Substitutions in a minibinder for an acetyltransferase

The target is an acetyltransferase: MNEKKFFVHPTAVVEEEVEIGEGTRIWHFAHVRKGAKIGKNCNIGKDVYIDVGVEIGNNVKIQNGVSVYRGVKVEDDVFLGPHMTFTNDLYPRAFNEDWELVPTLVKKGASIGAHATIVCGVTIGEYAMIGAGAVVTKDVPPFGLVYGNPARLKGFVCYCGRKLKEKIGENENHIIFKCSHCGREVKIRKEDYERYLKEEDL

The starting binder is: GREEKFKTAMKYFMEDISFINRWYENQAKMIGKMYEDDLKAAKGKKSKEQYHQKFIDEMEELVQNYINMVADAIEYFLEMIQ

Here is the predicted structure of the unmutated complex.
């Protein structure tokens, strides 16, 4: 029995070869499969499933009922809202034993709303914010705010999560916003802003 | 010790609640903005009534998720201080 620097509720199942960082808490009926790696100071909610070899970063909060299937990677500071869904097979068939794993990456600081669906093969950019019930079928740019079904880019958010409204400048490749809430400057790539202008009108 | 255990559990609880509140606020604003967008695109009274009901349904679900997340944070705190 190892001296534990992390907490595992007695009803949770943690299989062999799992790495768990200091300060992490794993709650009721969670199932962490063989070889998964979970960083420090995470909160793994009730009924959460972490698949074989999945890598979860530090300071990640995974709410109740989320399954993190093989092929999904979750970076630091990510929030996965209750009952959000990942998929990992673009062309599922019950009889297909040779199905292709299509990876998904959730980058640092992203926040995913309750019951949102992330279709496999996308990257959720850093500090992106996904609205509740959204169905995300395309990459979400860093700081992108998306919602709806299918999800559309509706704006950009600060590191603090507040919507960016005040454009204060631009350079060759970026538009610079200042957060009215915390005062931080956020650089938005011009191609992402152009996508937003097109999608906002939809 | 028990005192450090309580301090650690309380720290996590306060962080969880702060994050849950901020997350709820952001999600509620997004639902409200979606409703505004739907109303601007609506082409009749029937569509507006359908969008209004959608807004109500989405807000009710968000509130229920909020309640559940707060309840879980409390339960997690209690488990940590045992």
């Amino acid at each position: 029995m190892n001296e534990k620097k992390f907490f595992v509720h007695p009803t949770a199942v943690v299989e062999e070869e799992v790495e768990i960082g200091e300060g992490t808490r794993i709650w009721h009926f969670a199932h962490v499969r063989k070889g998964a790696k979970i960083g420090k100071n995470c909160n793994i909610g009730k009924d959460v499933y972490i698949d074989v070899g999945v890598e979860i970063g530090n300071n990640v909060k995974i709410q109740n009922g989320v399954s993190v299937y093989r092929g999904v990677k979750v970076e630091d500071d990510v929030f996965l809202g209750p009952h959000m869904t990942f998929t990992n097979d673009l062309y599922p068939r019950a009889f297909n034993e040779d199905w292709e794993l299509v990876p998904t990456l959730v980058k640092k600081g992203a926040s995913i709303g309750a019951h949102a669906t992330i279709v496999c093969g996308v990257t959720i950019g850093e500090y992106a914010m996904i609205g509740a019930g959204a169905v995300v079928t395309k990459d979400v740019p860093p700081f992108g705010l998306v919602y709806g079904n299918p999800a559309r880019l509706k704006g950009f958010v600060c590191y603090c999560g507040r919507k960016l409204k005040e454009k204060i400048g631009e350079n060759e490749n970026h538009i610079i916003f200042k957060c009215s809430h915390c005062g931080r400057e956020v650089k938005i790539r011009k191609e992402d802003y152009e996508r937003y202008l097109k999608e906002e009108d939809l | 010790g028990r005192e450090e255990k309580f301090k650690t559990a309380m720290k996590y609880f306060m962080e969880d609640i702060s994050f849950i509140n901020r997350w709820y606020e952001n999600q509620a604003k997004m639902i409200g903005k979606m409703y505004e967008d739907d109303l601007k695109a609506a082409k009749g009274k029937k569509s507006k009534e359908q969008y209004h009901q959608k807004f109500i349904d989405e807000m009710e679900e968000l509130v229920q998720n909020y309640i559940n997340m707060v309840a879980d944070a409390i339960e997690y705190f209690l488990e940590m201080i045992q």

All structures and outcomes here are computed predictions, and binding has not been measured.

Binder M30, in helix 1, rests against target M129, G131, L145 and Y147. What does M30I do?

Result: The calculation favors this mutant, and it becomes the parent sequence. I30 keeps the same partners, although binder Y76 loses a hydrogen bond to the backbone of target K46. A branched, less flexible side chain may suit this hydrophobic patch, but the contacts alone do not explain the gain.

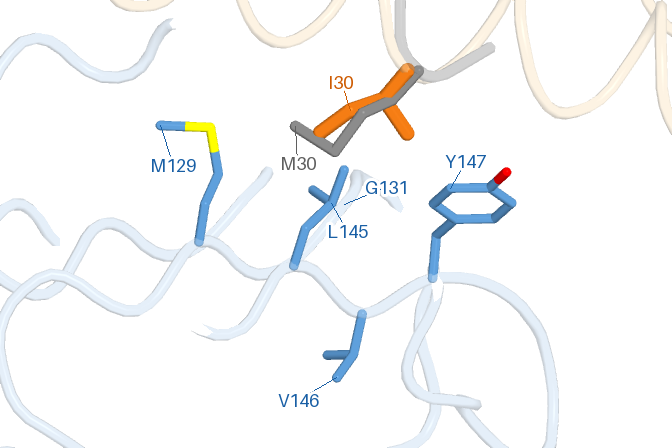
M30I is shown with the old side chain in gray, the new one in orange, and target M129, G131, L145 and Y147 in blue. Each close-up shows one of several predicted models, with close polar atoms joined by dashes; the text counts only contacts that most of the models share.

Binder E15, in helix 1, makes no lasting contact with the target. How does E15T fare?

Result: It is strongly disfavored and is not kept. The binder can no longer be placed reliably on the target. The contacts offer no reason, though threonine's lower tendency to form helices could contribute.

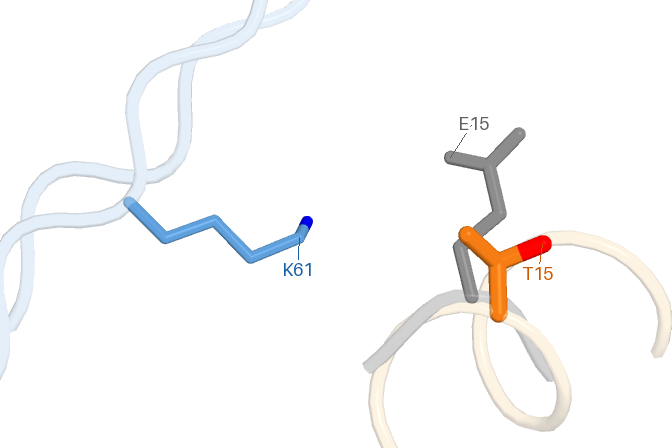
E15T is overlaid on the parent's pose near target K61.

Binder R22, also in helix 1, only grazes target C160. What follows from R22N?

Result: The calculation strongly disfavors the substitution, so R22 stays. The predicted complex becomes uncertain, which so faint a contact does not explain. Asparagine may support the helix less well than arginine.

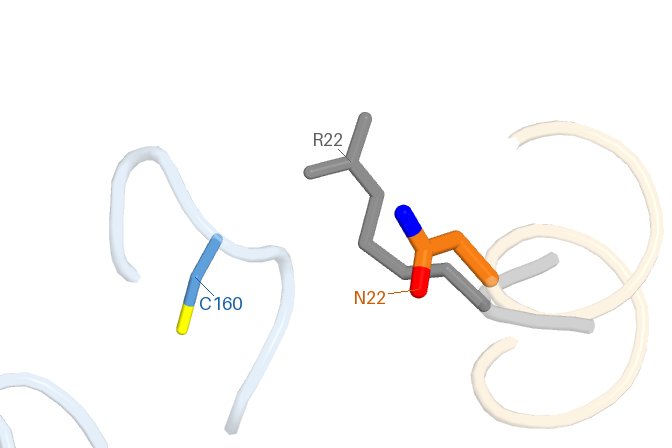
R22N is overlaid on the parent's pose beside target C160.

Binder W23, in helix 1, lies against target loop residues F79, P82, G113 and A114. What is the effect of W23L?

Result: This mutant is disfavored and set aside. L23 reaches only F79, and binder M69, Y76 and M80 lose contacts with target P82, N64 and W27, respectively. Leucine is probably too small to cover the surface that the tryptophan rings span.

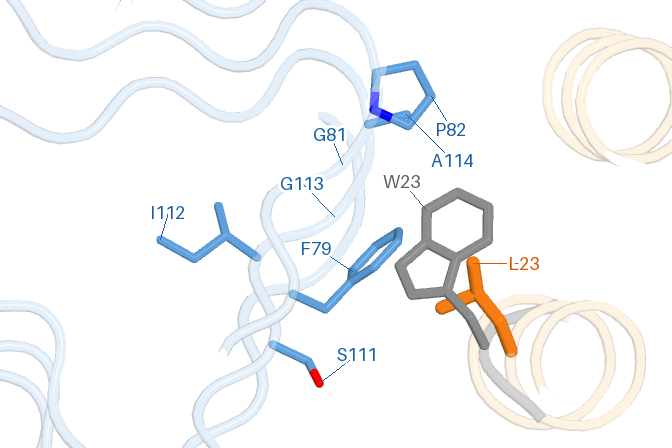
W23L is shown with target F79, P82, G113 and A114.

Binder E25, in helix 1, forms a salt bridge with target R162. What happens when E25R reverses its charge?

Result: The reversal is strongly disfavored, and E25 is retained. No dependable arrangement of the two proteins emerges. A likely cause is that attraction to R162 gives way to repulsion between arginines.

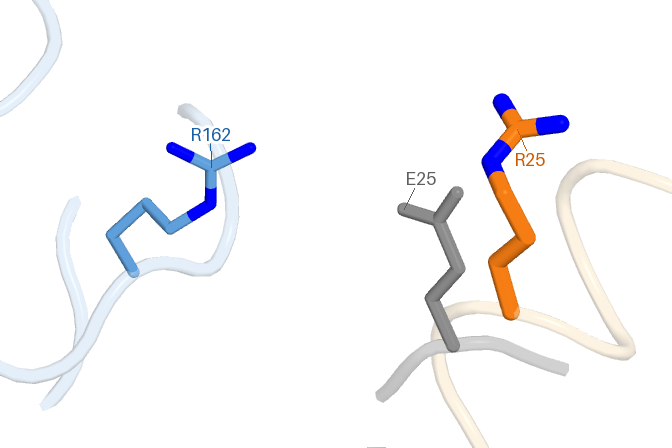
E25R is shown with target R162.

Binder N65, in helix 2, brushes target P82, A114 and H115. How does N65D compare with the parent sequence?

Result: The calculation disfavors it by a wide margin, leaving the binder's placement in doubt and the parent sequence unchanged. Aspartate is about the size of asparagine, so the cost may come from partly burying a charge.

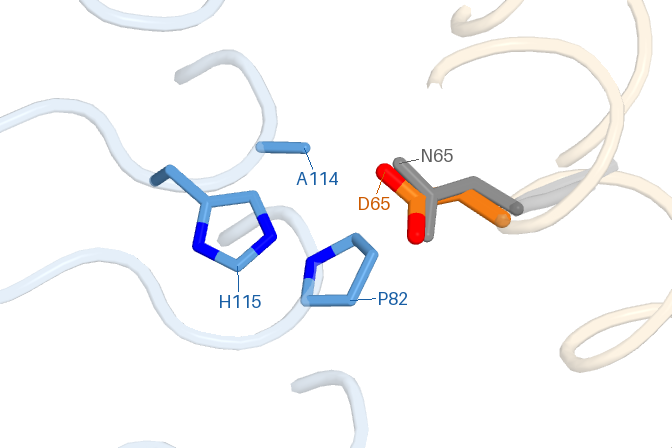
N65D is overlaid on the parent's pose near target P82, A114 and H115.

Binder D16, in helix 1, pairs with target R25 in a salt bridge. What does D16W do?

Result: It is strongly disfavored, with no trustworthy model of the complex, and D16 stays. Tryptophan cannot form the salt bridge, and its bulk probably fits poorly at this polar site.

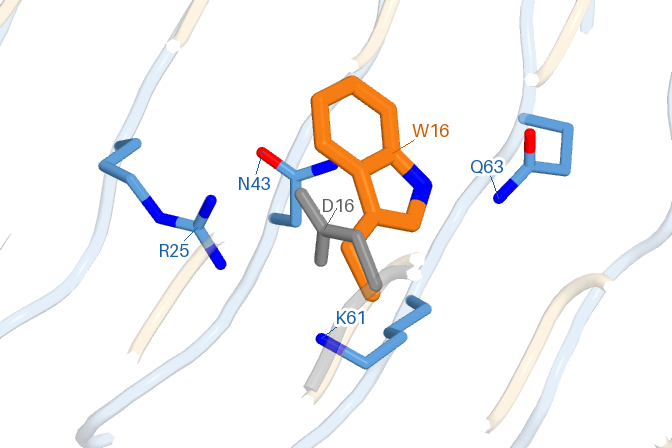
D16W is overlaid on the parent's pose among target R25, N43, K61 and Q63.

Binder K29, in helix 1, sits near target R162, which is also positive. Binder Y76, in helix 2, touches target W27 and K46 and hydrogen bonds to N64. How do K29E and Y76Q fare together?

Result: The pair is favored by the calculation, and both join the parent sequence. E29 has no consistent partner in this model. Q76 stays against target W27 and hydrogen bonds to R25 and N43, while binder W23 loses touch with target A114. Relief of charge repulsion, the new hydrogen bonds or both could account for the gain.

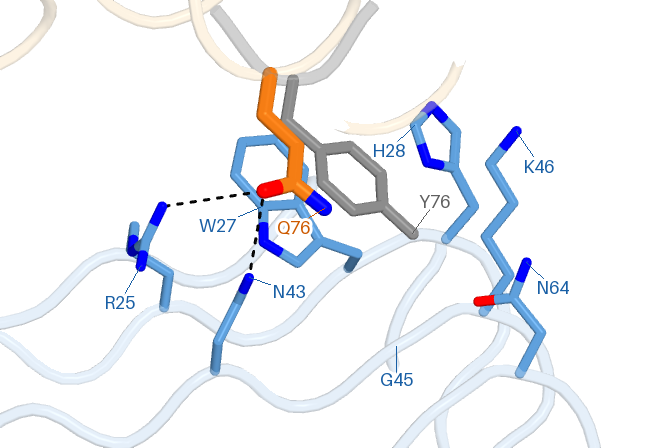
Y76Q is shown with target R25, W27, N43, K46 and N64.

Binder E36, in helix 1, has no regular partner on the target. What comes of E36K?

Result: The calculation is essentially indifferent, and E36 is kept. K36 also finds no partner, which may be why either charge is tolerated. Binder Q76 loses its hydrogen bond to target R25 at no evident cost.

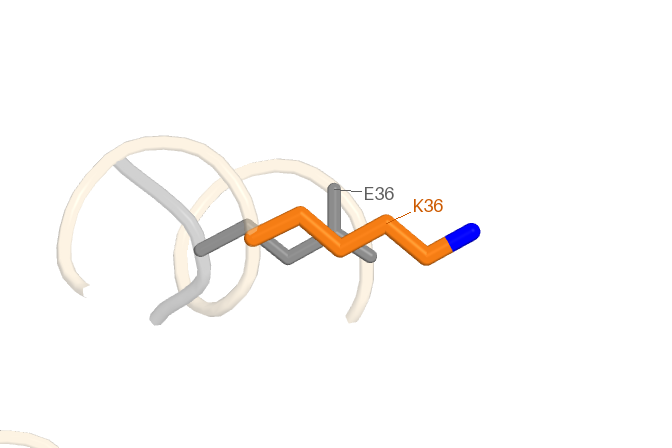
E36K is shown with no target residue close enough to draw.

Binder K33, in helix 1, leans on target Y147. What is the effect of K33L?

Result: This mutant is favored and becomes the parent sequence. L33 touches target Y147 and K163, and binder E29 gains a hydrogen bond to the K163 backbone. Leucine plausibly offers the aromatic ring a better nonpolar surface while removing a positive charge near a target lysine.

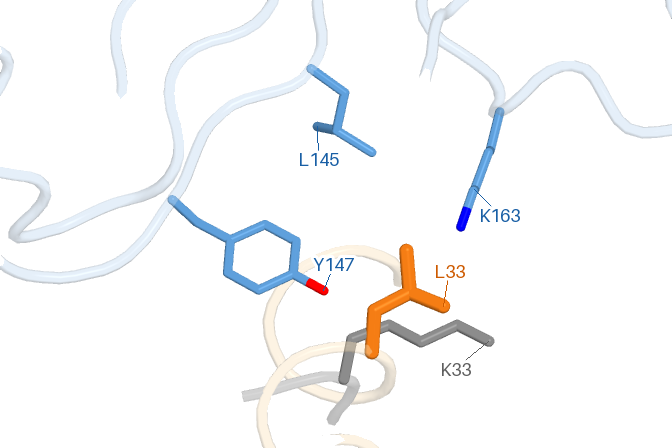
K33L is shown with target L145, Y147 and K163.

In helix 1, binder Y12 rests on target R25 and hydrogen bonds to the G23 backbone. Binder E29 now has a salt bridge to target R162 as well as its bond to K163. What do Y12N and E29D do together?

Result: The outcome is about neutral, and neither is carried forward. N12 keeps only the R25 contact, and D29 merely skims K163. Binder M80 shifts from target R25 to F7. The lost polar contacts may be dispensable, though the substitutions could also offset each other.

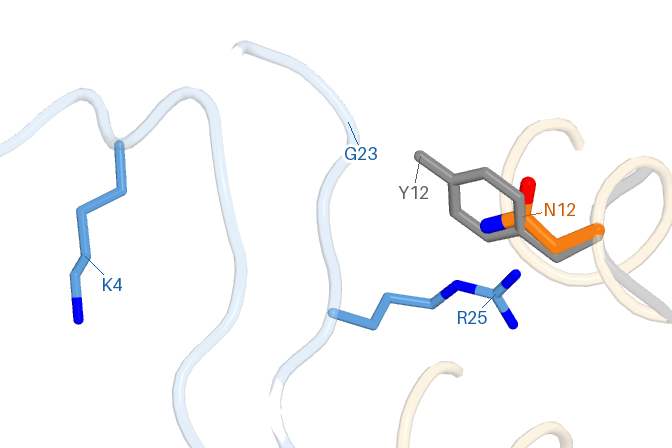
Y12N is shown with target K4, G23 and R25.

In the current parent sequence, binder N65 sits against target P82. How does N65W fare?

Result: The calculation strongly disfavors it, so N65 remains. W65 still meets target P82 and adds a hydrogen bond to Q63. In helix 1, however, binder D16 loses a salt bridge to target K61, binder N26 leaves target M129, and binder Q27 loses its hydrogen bond to the backbone of target A132. The large rings may push the binder out of alignment.

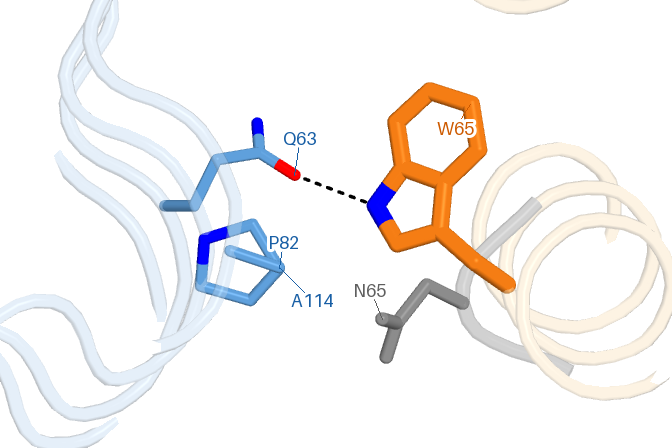
N65W is shown with target Q63, P82 and A114.

Binder L33 contacts target Y147 and K163, while binder Q76 lies on target W27 and hydrogen bonds to N43. What happens with L33Y and Q76V combined?

Result: The combination is strongly disfavored and is dropped. Y33 adds contact with target L145, and V76 keeps W27 but cannot bond to N43. Binder Y12 and E29 lose their hydrogen bonds to the target backbone, and binder M80 parts from target R25. Added bulk at position 33 or lost polarity at 76 could be responsible, and this mutant cannot separate them.

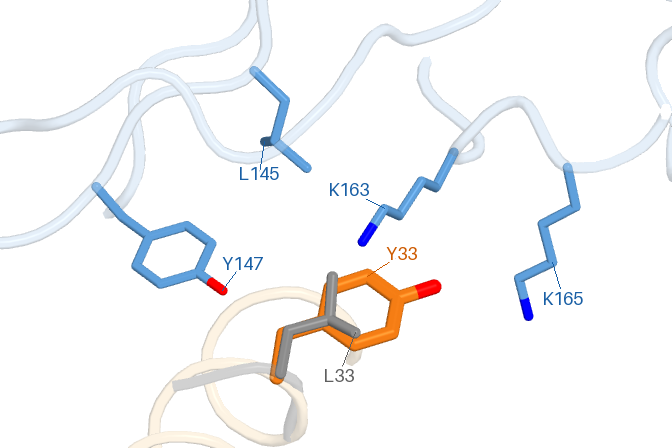
L33Y is shown with target L145, Y147, K163 and K165.

Binder M34, in helix 1, touches target Y147. What does M34F do?

Result: It is disfavored, and M34 stays. F34 keeps Y147 and also reaches target L145 and K154, while binder L33 picks up target K165. Yet binder D16, N26 and Q27 lose the same contacts as with N65W. The rigid ring seems to gain local packing at the expense of the fit along the helix.

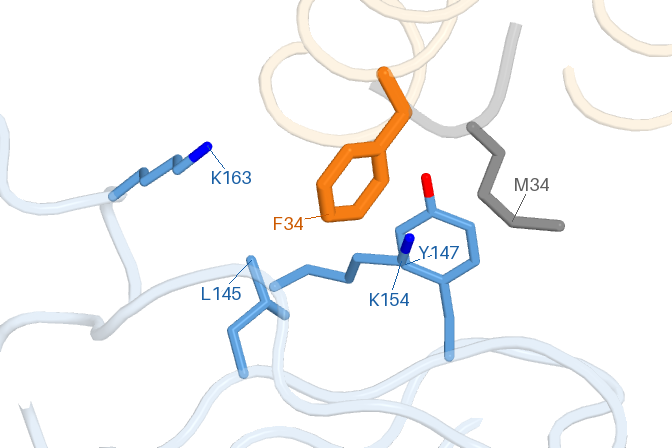
M34F is shown with target L145, Y147, K154 and K163.

Binder F19, in helix 1, lies against target K61 and F79. What is the effect of F19A?

Result: The calculation favors this substitution, and it is kept. A19 still touches both residues. Binder D16 gains a hydrogen bond to target N43, binder W23 reaches target G81, and binder Y12 trades its hydrogen bond with target G23 for packing. Binder M69 and M80 lose contact with target F79 and R25, respectively. The smaller side chain may let helix 1 settle more comfortably onto the target.

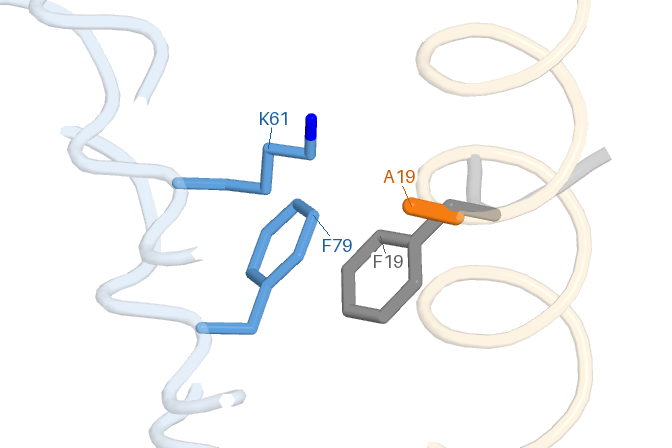
F19A is shown with target K61 and F79.

The best design in the series carries F19A, K29E, M30I, K33L and Y76Q, has a confidently predicted interface, and is strongly favored over the starting binder: GREEKFKTAMKYFMEDISAINRWYENQAEIIGLMYEDDLKAAKGKKSKEQYHQKFIDEMEELVQNYINMVADAIEQFLEMIQ

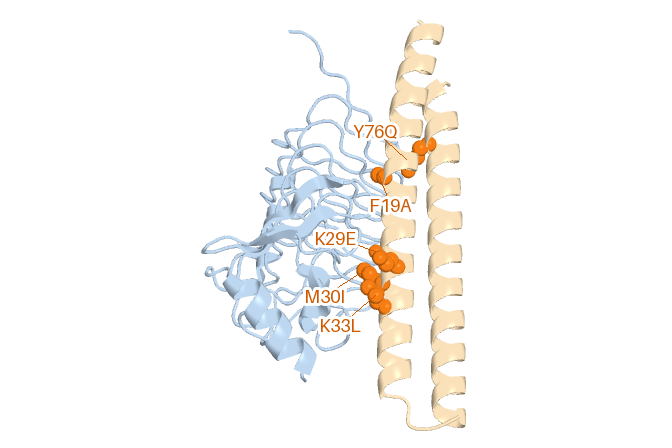
The final complex is shown with the target in pale blue, the binder in pale orange, and side chains that differ from the start as orange spheres.

Against this target, the predictions favor a binder whose helix 1 presents hydrophobic side chains of well-matched size. That means alanine at 19, a broad tryptophan at 23 over target F79 and P82, and isoleucine, leucine and methionine at 30, 33 and 34 around target Y147.

They also favor acidic groups facing the target's basic residues, notably binder D16 at target R25 and K61, and glutamate over arginine at binder position 25. In helix 2, a compact, neutral asparagine suits position 65, and binder D72 and E75, which are not varied here, pair with target K46. Binder E29 and Q76 are favored as a pair, and they hydrogen bond to target K163 and N43, respectively.

The calculations argue against shrinking binder W23 to leucine, adding negative charge or bulk at 65, placing aromatic rings at 16 or 34, and combining Y33 with V76. They also prefer binder E15 and R22 to the poorer helix formers tried there, even though these residues have little contact with the target.